Target, a DUF1694 domain-containing protein from Ligilactobacillus agilis: MSDQLEDRLTQSLAGTPHLKPDEQRRYLGTFRERVSLTLTYDQAQSDFYLARLKDEMLAHPDYQLAIRSDLNETPLNKLLSFASQHELKTVLKADEASQNPSPYALVLASPSQALHVEVIDVAEKYPQEENSHPKPSHPSFWQKLFD

Starting design, a 94-residue minibinder: MIRISFYSQDEDGNLFLLSEKEVPDEDSINNVELLKEAQRAAAREGGDDPDDVDLSKIPIIIFMDYDEDGNKILIYIVEYKGEEYTYVVQFVEQ

A model of the two together, with the target as the first chain:
């Protein structure tokens, strides 16, 4: 059973391992108030959104990245390499059968502090230009976002 | 060249070499394969054939540290069938 691993995550995040179990399942082992950024599976296939995740991980090296264990191997390997290179902690969460499965493949969160981040969805927080009506062109801006 | 040494660690802290390989540089390190090697080793220690196990169901914590000589290591803590298994991967520049 994954209870021992879950207890280690909870000891760093919440203290009592059974508080709000549906919320912890949704956010891959943490509470909504601690979440900085979330990515769904589709979003995790985007190099643009992964670069935004990496930007936030570098800005907050004390945060922890929870990864659903069935993430596609290409983004998974890049994230694991990035975390190792930058001394960041990751945790892989097993896919569990549930009536309310998590929609997220990746959740970035503080292990100890309630963050007051109102917008956590990566696409809402960092919209790509192709998902909006055309505006005056700023090509250098988009080039910087596609690291 | 980087030598990658994969160890299991027992409850007393003793390290037992399970595998070793060399890769040209850091960009050649396959972290997904290392993670899977830890999951497979835990399944094997838990009494199962790793080829019959869905590795995506095996939770794992991964964090980085340094050994006494300053070499980077990765520590995998794998939970399998209610037991916890620790593996250490050492990276030595050649």
């Amino acid at each position: 059973m994954s209870d021992q691993l879950e207890d280690r995550l909870t000891q760093s995040l919440a203290g009592t391992p059974h508080l709000k179990p549906d919320e912890q399942r949704r956010y891959l082992g943490t509470f909504r108030e601690r979440v900085s950024l979330t990515l769904t599976y589709d979003q995790a296939q985007s190099d643009f959104y992964l670069a935004r995740l990496k930007d936030e991980m570098l800005a907050h090296p004390d945060y922890q990245l929870a990864i659903r264990s069935d993430l596609n191997e290409t983004p998974l390997n890049k994230l694991l390499s990035f975390a190792s290179q930058h001394e960041l902690k990751t945790v892989l969460k097993a896919d569990e059968a549930s009536q309310n499965p998590s929609p997220y493949a990746l959740v970035l969160a503080s292990p100890s502090q309630a963050l007051h981040v109102e917008v956590i969805d990566v696409a809402e927080k960092y919209p790509q230009e192709e998902n909006s009506h055309p505006k005056p062109s700023h090509p250098s801006f988009w080039q910087k976002l596609f690291d | 060249m980087i030598r990658i040494s994969f160890y299991s660690q027992d409850e007393d802290g003793n390290l037992f070499l399970l595998s070793e390989k060399e890769v040209p540089d850091e960009d050649s390190i396959n972290n997904v394969e290392l993670l899977k090697e830890a999951q497979r080793a835990a399944a094997r220690e838990g009494g199962d054939d790793p080829d019959d196990v869905d590795l995506s169901k095996i939770p794992i914590i991964i964090f980085m540290d340094y050994d006494e000589d300053g070499n980077k290591i990765l520590i995998y803590i794998v939970e399998y069938k209610g037991e916890e298994y620790t593996y250490v991967v050492q990276f030595v520049e050649q």

The site combines a helical face of the target (Glu73 to Gln85), a strand (Thr90 to Leu92) and nearby loops. Binder helix 1 lies against the helical face, while binder strand 3 pairs with the target strand through the backbones of Ile60 and Ile62. Every structure here, and every gain, loss or tie, is a computational estimate rather than a measurement.

## L35F/Y66I/G82Q

The predicted call on L35F/Y66I/G82Q is no change in binding, so the starting design remains the incumbent. On helix 1, Phe35 reaches target Leu76 and Leu80 as well as Leu92, which Leu35 already touches. On strand 3, Ile66 gives up the tyrosine's hydrogen bond to target Glu87, and loop residue Gln82 makes no lasting contact. Gains and losses may cancel.

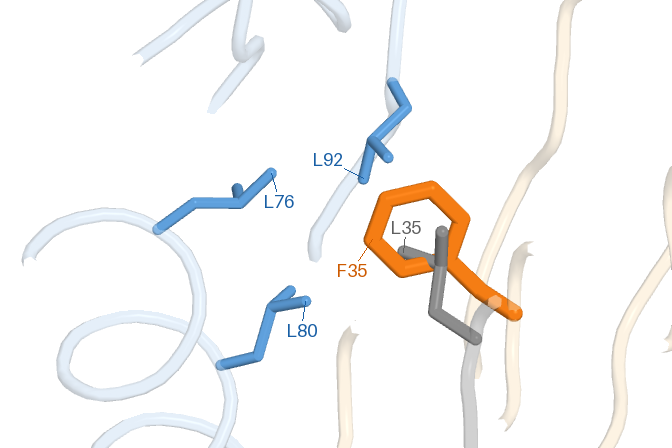
L35F beside target Leu76, Leu80 and Leu92, with the old side chain gray, the new one orange and target residues blue. Dashes in these pictures mark polar contacts in a single prediction; only those that persist from model to model count as bonds in the text.

## L74N

The model estimates that L74N leaves binding about the same, and it is not kept. Leucine and asparagine at this strand 4 position both merely graze target Ser84, so polarity seems to matter little here.

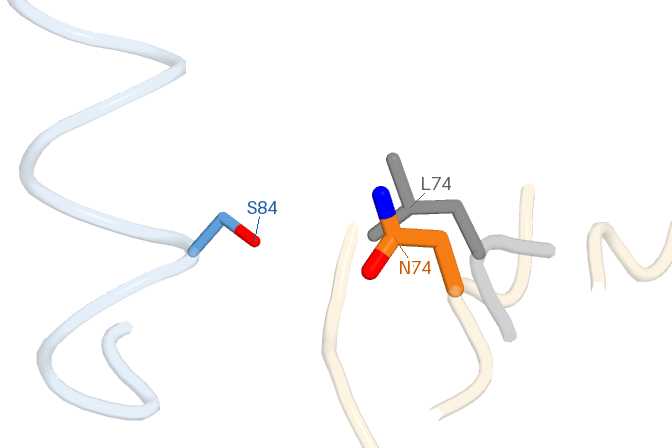
L74N near target Ser84.

## N31H

Computationally, N31H binds far better than the incumbent and replaces it. This helix 1 residue keeps its backbone hydrogen bond to target Asn77 and its contact with Leu80, and now also rests on Ser81. The imidazole ring plausibly covers this partly polar patch better than the smaller amide. Binder Ile61 also picks up target Leu13.

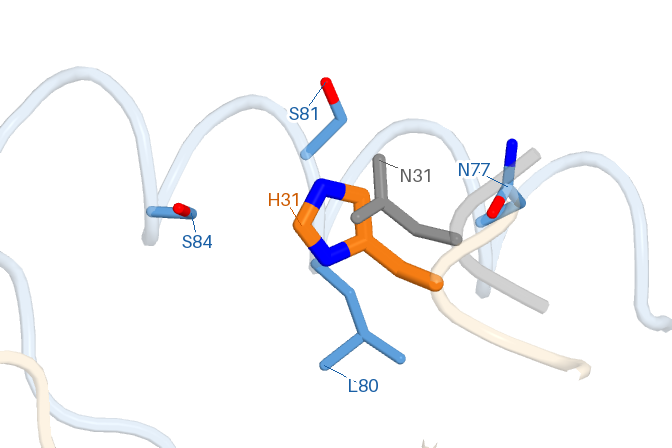
N31H with target Asn77, Leu80, Ser81 and Ser84.

## P59R/I61V/L74V/E79V

When P59R/I61V/L74V/E79V is modeled, the complex is destabilized, so the incumbent stays. Arg59, in the loop before strand 3, puts a positive charge near target Lys93. Val61 keeps target Val91 but loses Ser12 and Leu13, Val79 on strand 4 also loses Leu13, and Val74 still only brushes Ser84. Lost packing and repulsion are both suspects, but neither is isolated.

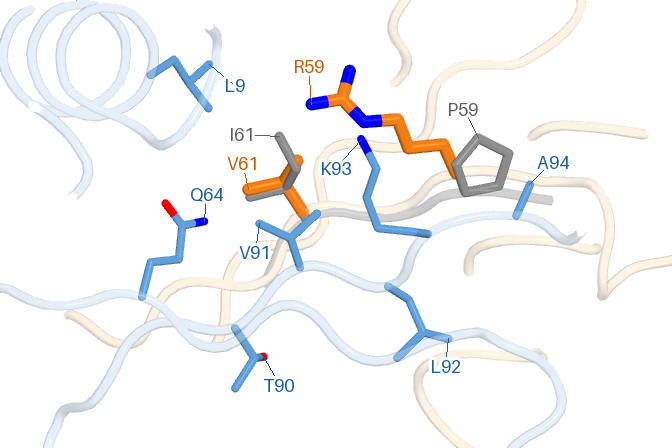
I61V and P59R near target Val91, Leu92, Lys93 and Ala94.

## P59G

With P59G, predicted affinity rises, and this mutant becomes the incumbent. Pro59 only skims target Leu13, Leu92 and Ala94, and glycine skims the last two, so contacts don't explain the gain. Removing the rigid ring may let the loop settle more easily into the strand pairing.

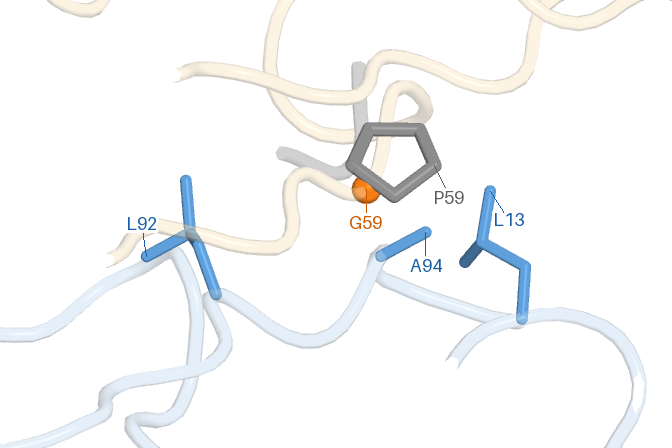
P59G with target Leu13, Leu92 and Ala94.

## G59A/I61L/K72G/I75V

Swap in G59A/I61L/K72G/I75V and the binder is expected to perform like the incumbent, which stays. Leu61 spreads from target Val91 onto Leu9, Ser12, Leu13 and Lys89, while Ala59 touches only lightly. On strand 4, Gly72 loses faint contacts with target Ser84 and Gln85, and Val75 makes none. Binder Ser56 loses its backbone hydrogen bond to target Asp95, perhaps offsetting the extra packing.

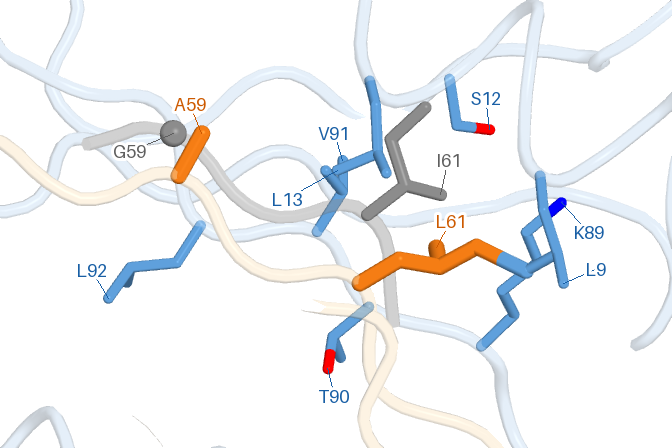
I61L and G59A near target Leu9, Ser12, Leu13, Lys89, Val91 and Leu92.

## Q9L/I73V/I77F

For Q9L/I73V/I77F, the prediction is reduced binding, and the mutant is dropped. Phe77 on strand 4 newly reaches target Leu5 and Leu9, while binder positions 9 and 73 stay off the interface. Binder Leu35 shifts from target Leu92 to Leu80. That could reflect a disturbed fit, though the contacts give no clear cause.

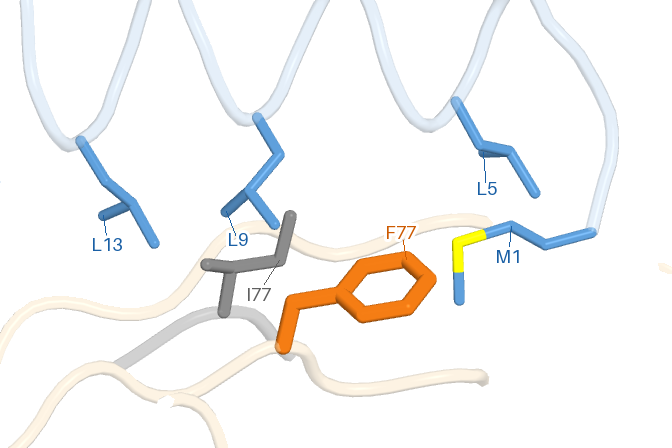
I77F with target Met1, Leu5, Leu9 and Leu13.

## A43I/S56K/I60V

The model estimates that A43I/S56K/I60V boosts binding, making it the new incumbent. Loop residue Lys56 keeps serine's backbone hydrogen bonds to target Ser69 and Asp95 and adds packing against Ser69 and Asp70. Val60 preserves the pairing and packing with target Leu92, and Ile43 on helix 1 has no steady contact. The longer side chain at 56 may help, but the credit belongs to the set.

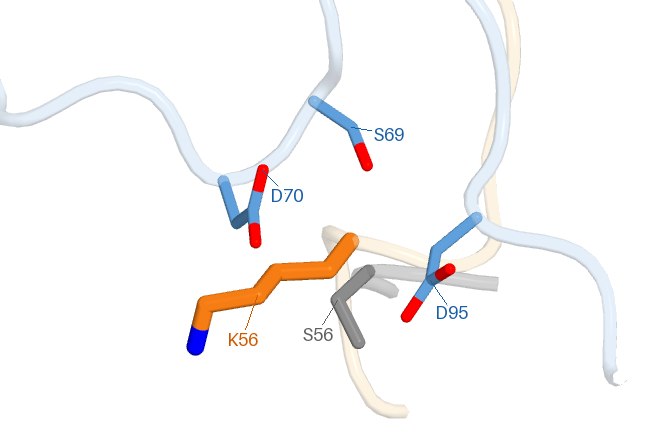
S56K with target Ser69, Asp70 and Asp95.

## K57N

Computationally, K57N binds comparably to the incumbent and is not adopted. Lys57 forms a salt bridge with target Asp95, whereas asparagine just grazes Ala94 and Asp95. This loop ion pair seems dispensable, perhaps because water competes for both charges.

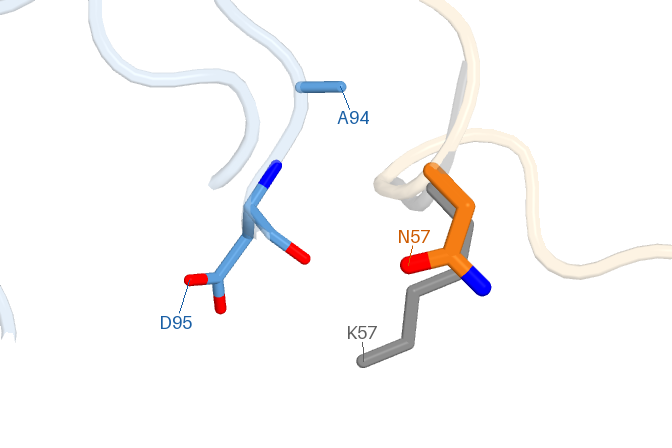
K57N beside target Ala94 and Asp95.

## Y66F

Modeling Y66F leaves the complex about as stable, so tyrosine stays. Without the hydroxyl, the hydrogen bond to target Glu87 disappears and the ring makes only glancing contact. That bond apparently contributes little.

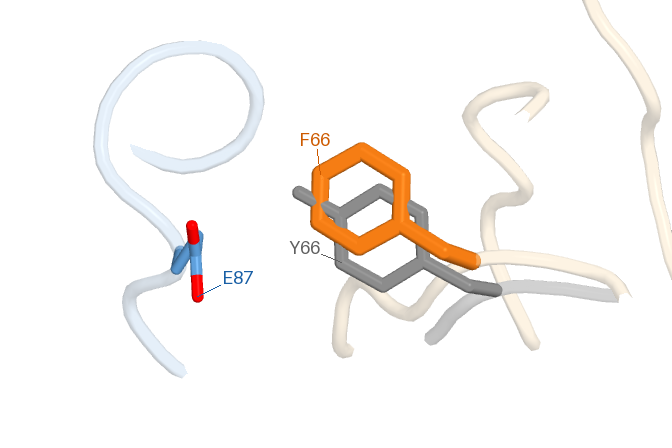
Y66F beside target Glu87.

## E84D

With E84D, predicted affinity stays where it is, as does the incumbent. Binder Glu84 on strand 5 pairs with target Arg8 in the starting design but has no steady partner by now, and the shorter aspartate finds none either.

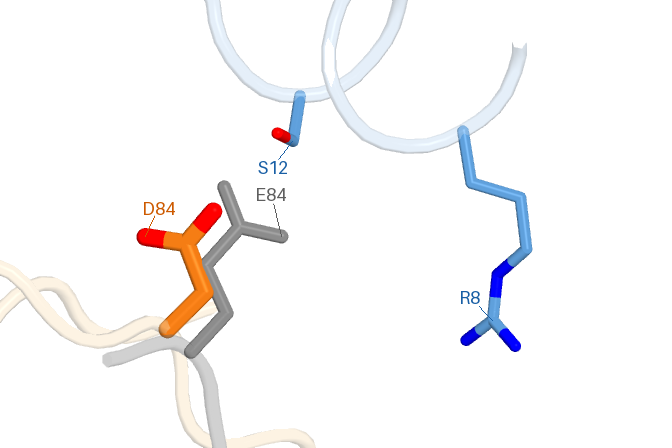
E84D near target Arg8 and Ser12.

## D52Q/I61T/M64A/V89Y

Swap in D52Q/I61T/M64A/V89Y and the result is a stronger predicted binder, which takes over as incumbent. On strand 3, Thr61 touches target Lys89 instead of Val91, and Ala64 still meets Glu87 as methionine does. Gln52 in a loop and Tyr89 on strand 5 make no steady contact, and binder Val60 stops packing against target Leu92. Smaller side chains may suit these charged neighbors, but the contacts don't account for the gain or single out a mutation.

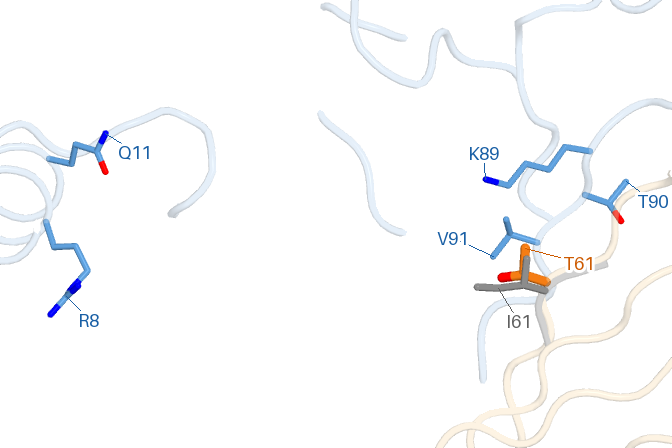
I61T near target Lys89, Thr90 and Val91.

## K56Y

K56Y is predicted to make no real difference and is set aside. Tyrosine keeps both backbone hydrogen bonds, to target Ser69 and Asp95, and lies against Asp70 as lysine does. A positive charge therefore looks unnecessary here.

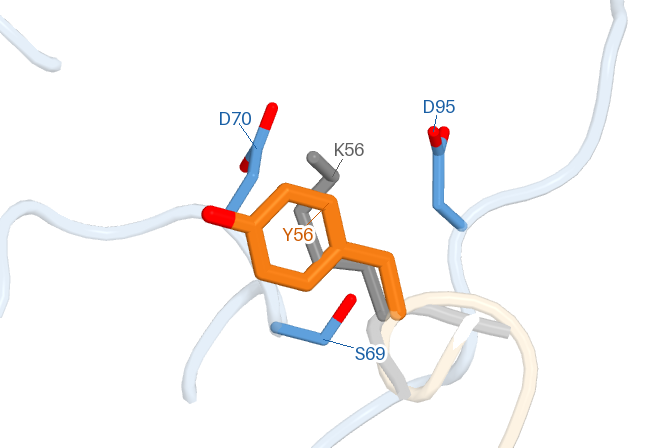
K56Y with target Ser69, Asp70 and Asp95.

## V32K

The model estimates that V32K diminishes binding, so valine stays. Val32 on helix 1 nestles against target Glu73, Leu76 and Asn77. Lysine loses Leu76 and forms a salt bridge with Glu73, while binder Lys36 loses its own bridge to that residue. The likely cost is giving up hydrophobic contact for no net gain in ion pairs.

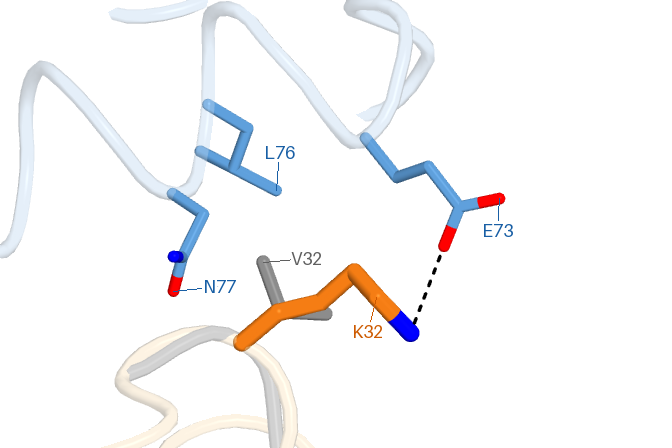
V32K with target Glu73, Leu76 and Asn77.

## H31P/K56S/Y66F/T86R

Computationally, H31P/K56S/Y66F/T86R compares unfavorably with the incumbent and is discarded. Pro31 still touches target Asn77, Leu80 and Ser81 but has no backbone NH to donate. Binder positions 31 and 32 both lose their hydrogen bonds to Asn77, although binder Asn30 gains one. Ser56 loses the backbone bond to target Asp95, Phe66 loses the bond to Glu87, and Arg86 on strand 5 has no steady contact. Since Y66F alone is neutral, the lost backbone bonds are the likelier cause.

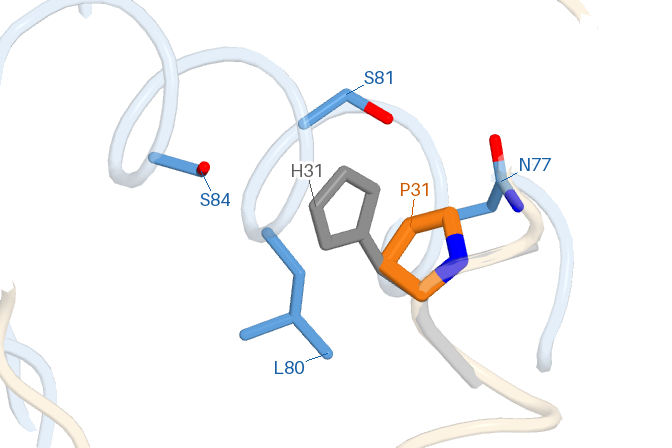
H31P with target Asn77, Leu80, Ser81 and Ser84.

## G59K

When G59K is modeled, the complex is essentially unaffected, and glycine stays. Lys59 and binder Thr61 both gain contact with target Val91, but the new charge sits near Lys93. These effects may balance, and a cation here is evidently not enough to weaken predicted binding.

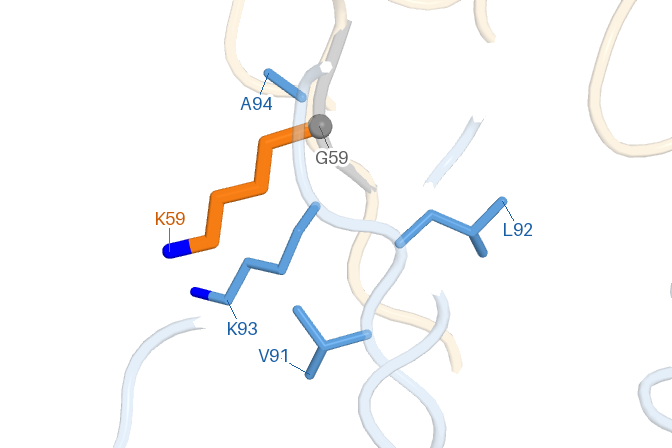
G59K with target Val91, Leu92, Lys93 and Ala94.

## What the predictions favor

The best design carries N31H/A43I/D52Q/S56K/P59G/I60V/I61T/M64A/V89Y and is predicted to bind far better than the start, with a confidently modeled interface.

Final sequence: MIRISFYSQDEDGNLFLLSEKEVPDEDSINHVELLKEAQRAAIREGGDDPDQVDLKKIGVTIFADYDEDGNKILIYIVEYKGEEYTYVYQFVEQ

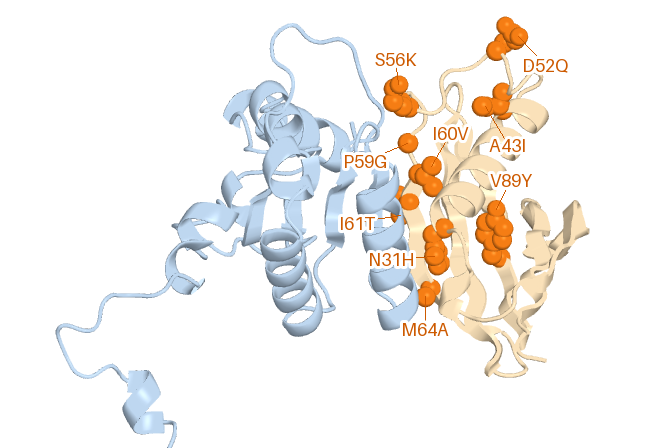
The final complex, with the target pale blue, the binder pale orange and side chains that differ from the start as orange spheres.

On helix 1, the predictions favor histidine at 31 over target Leu80 and Ser81, and a compact hydrophobic residue at 32 against Leu76, with both backbones bonded to Asn77. Binder Leu35 covers target Leu92, and Lys36 supplies the partner for Glu73.

They also favor designs that keep binder positions 60 and 62 paired with target Leu92 and Thr90, with glycine rather than proline at 59. Position 56 takes lysine or tyrosine against target Asp70 while its backbone holds Ser69 and Asp95. Small residues at 61 and 64 work as part of a set, and the salt bridge at 57 and hydroxyl at 66 appear optional.

Avoid lysine at 32 and, less certainly, proline at 31. Don't count on extra hydrophobic reach toward target Leu5, Leu9 or Leu13, since the combinations adding it through Leu61 or Phe77 bring no predicted benefit.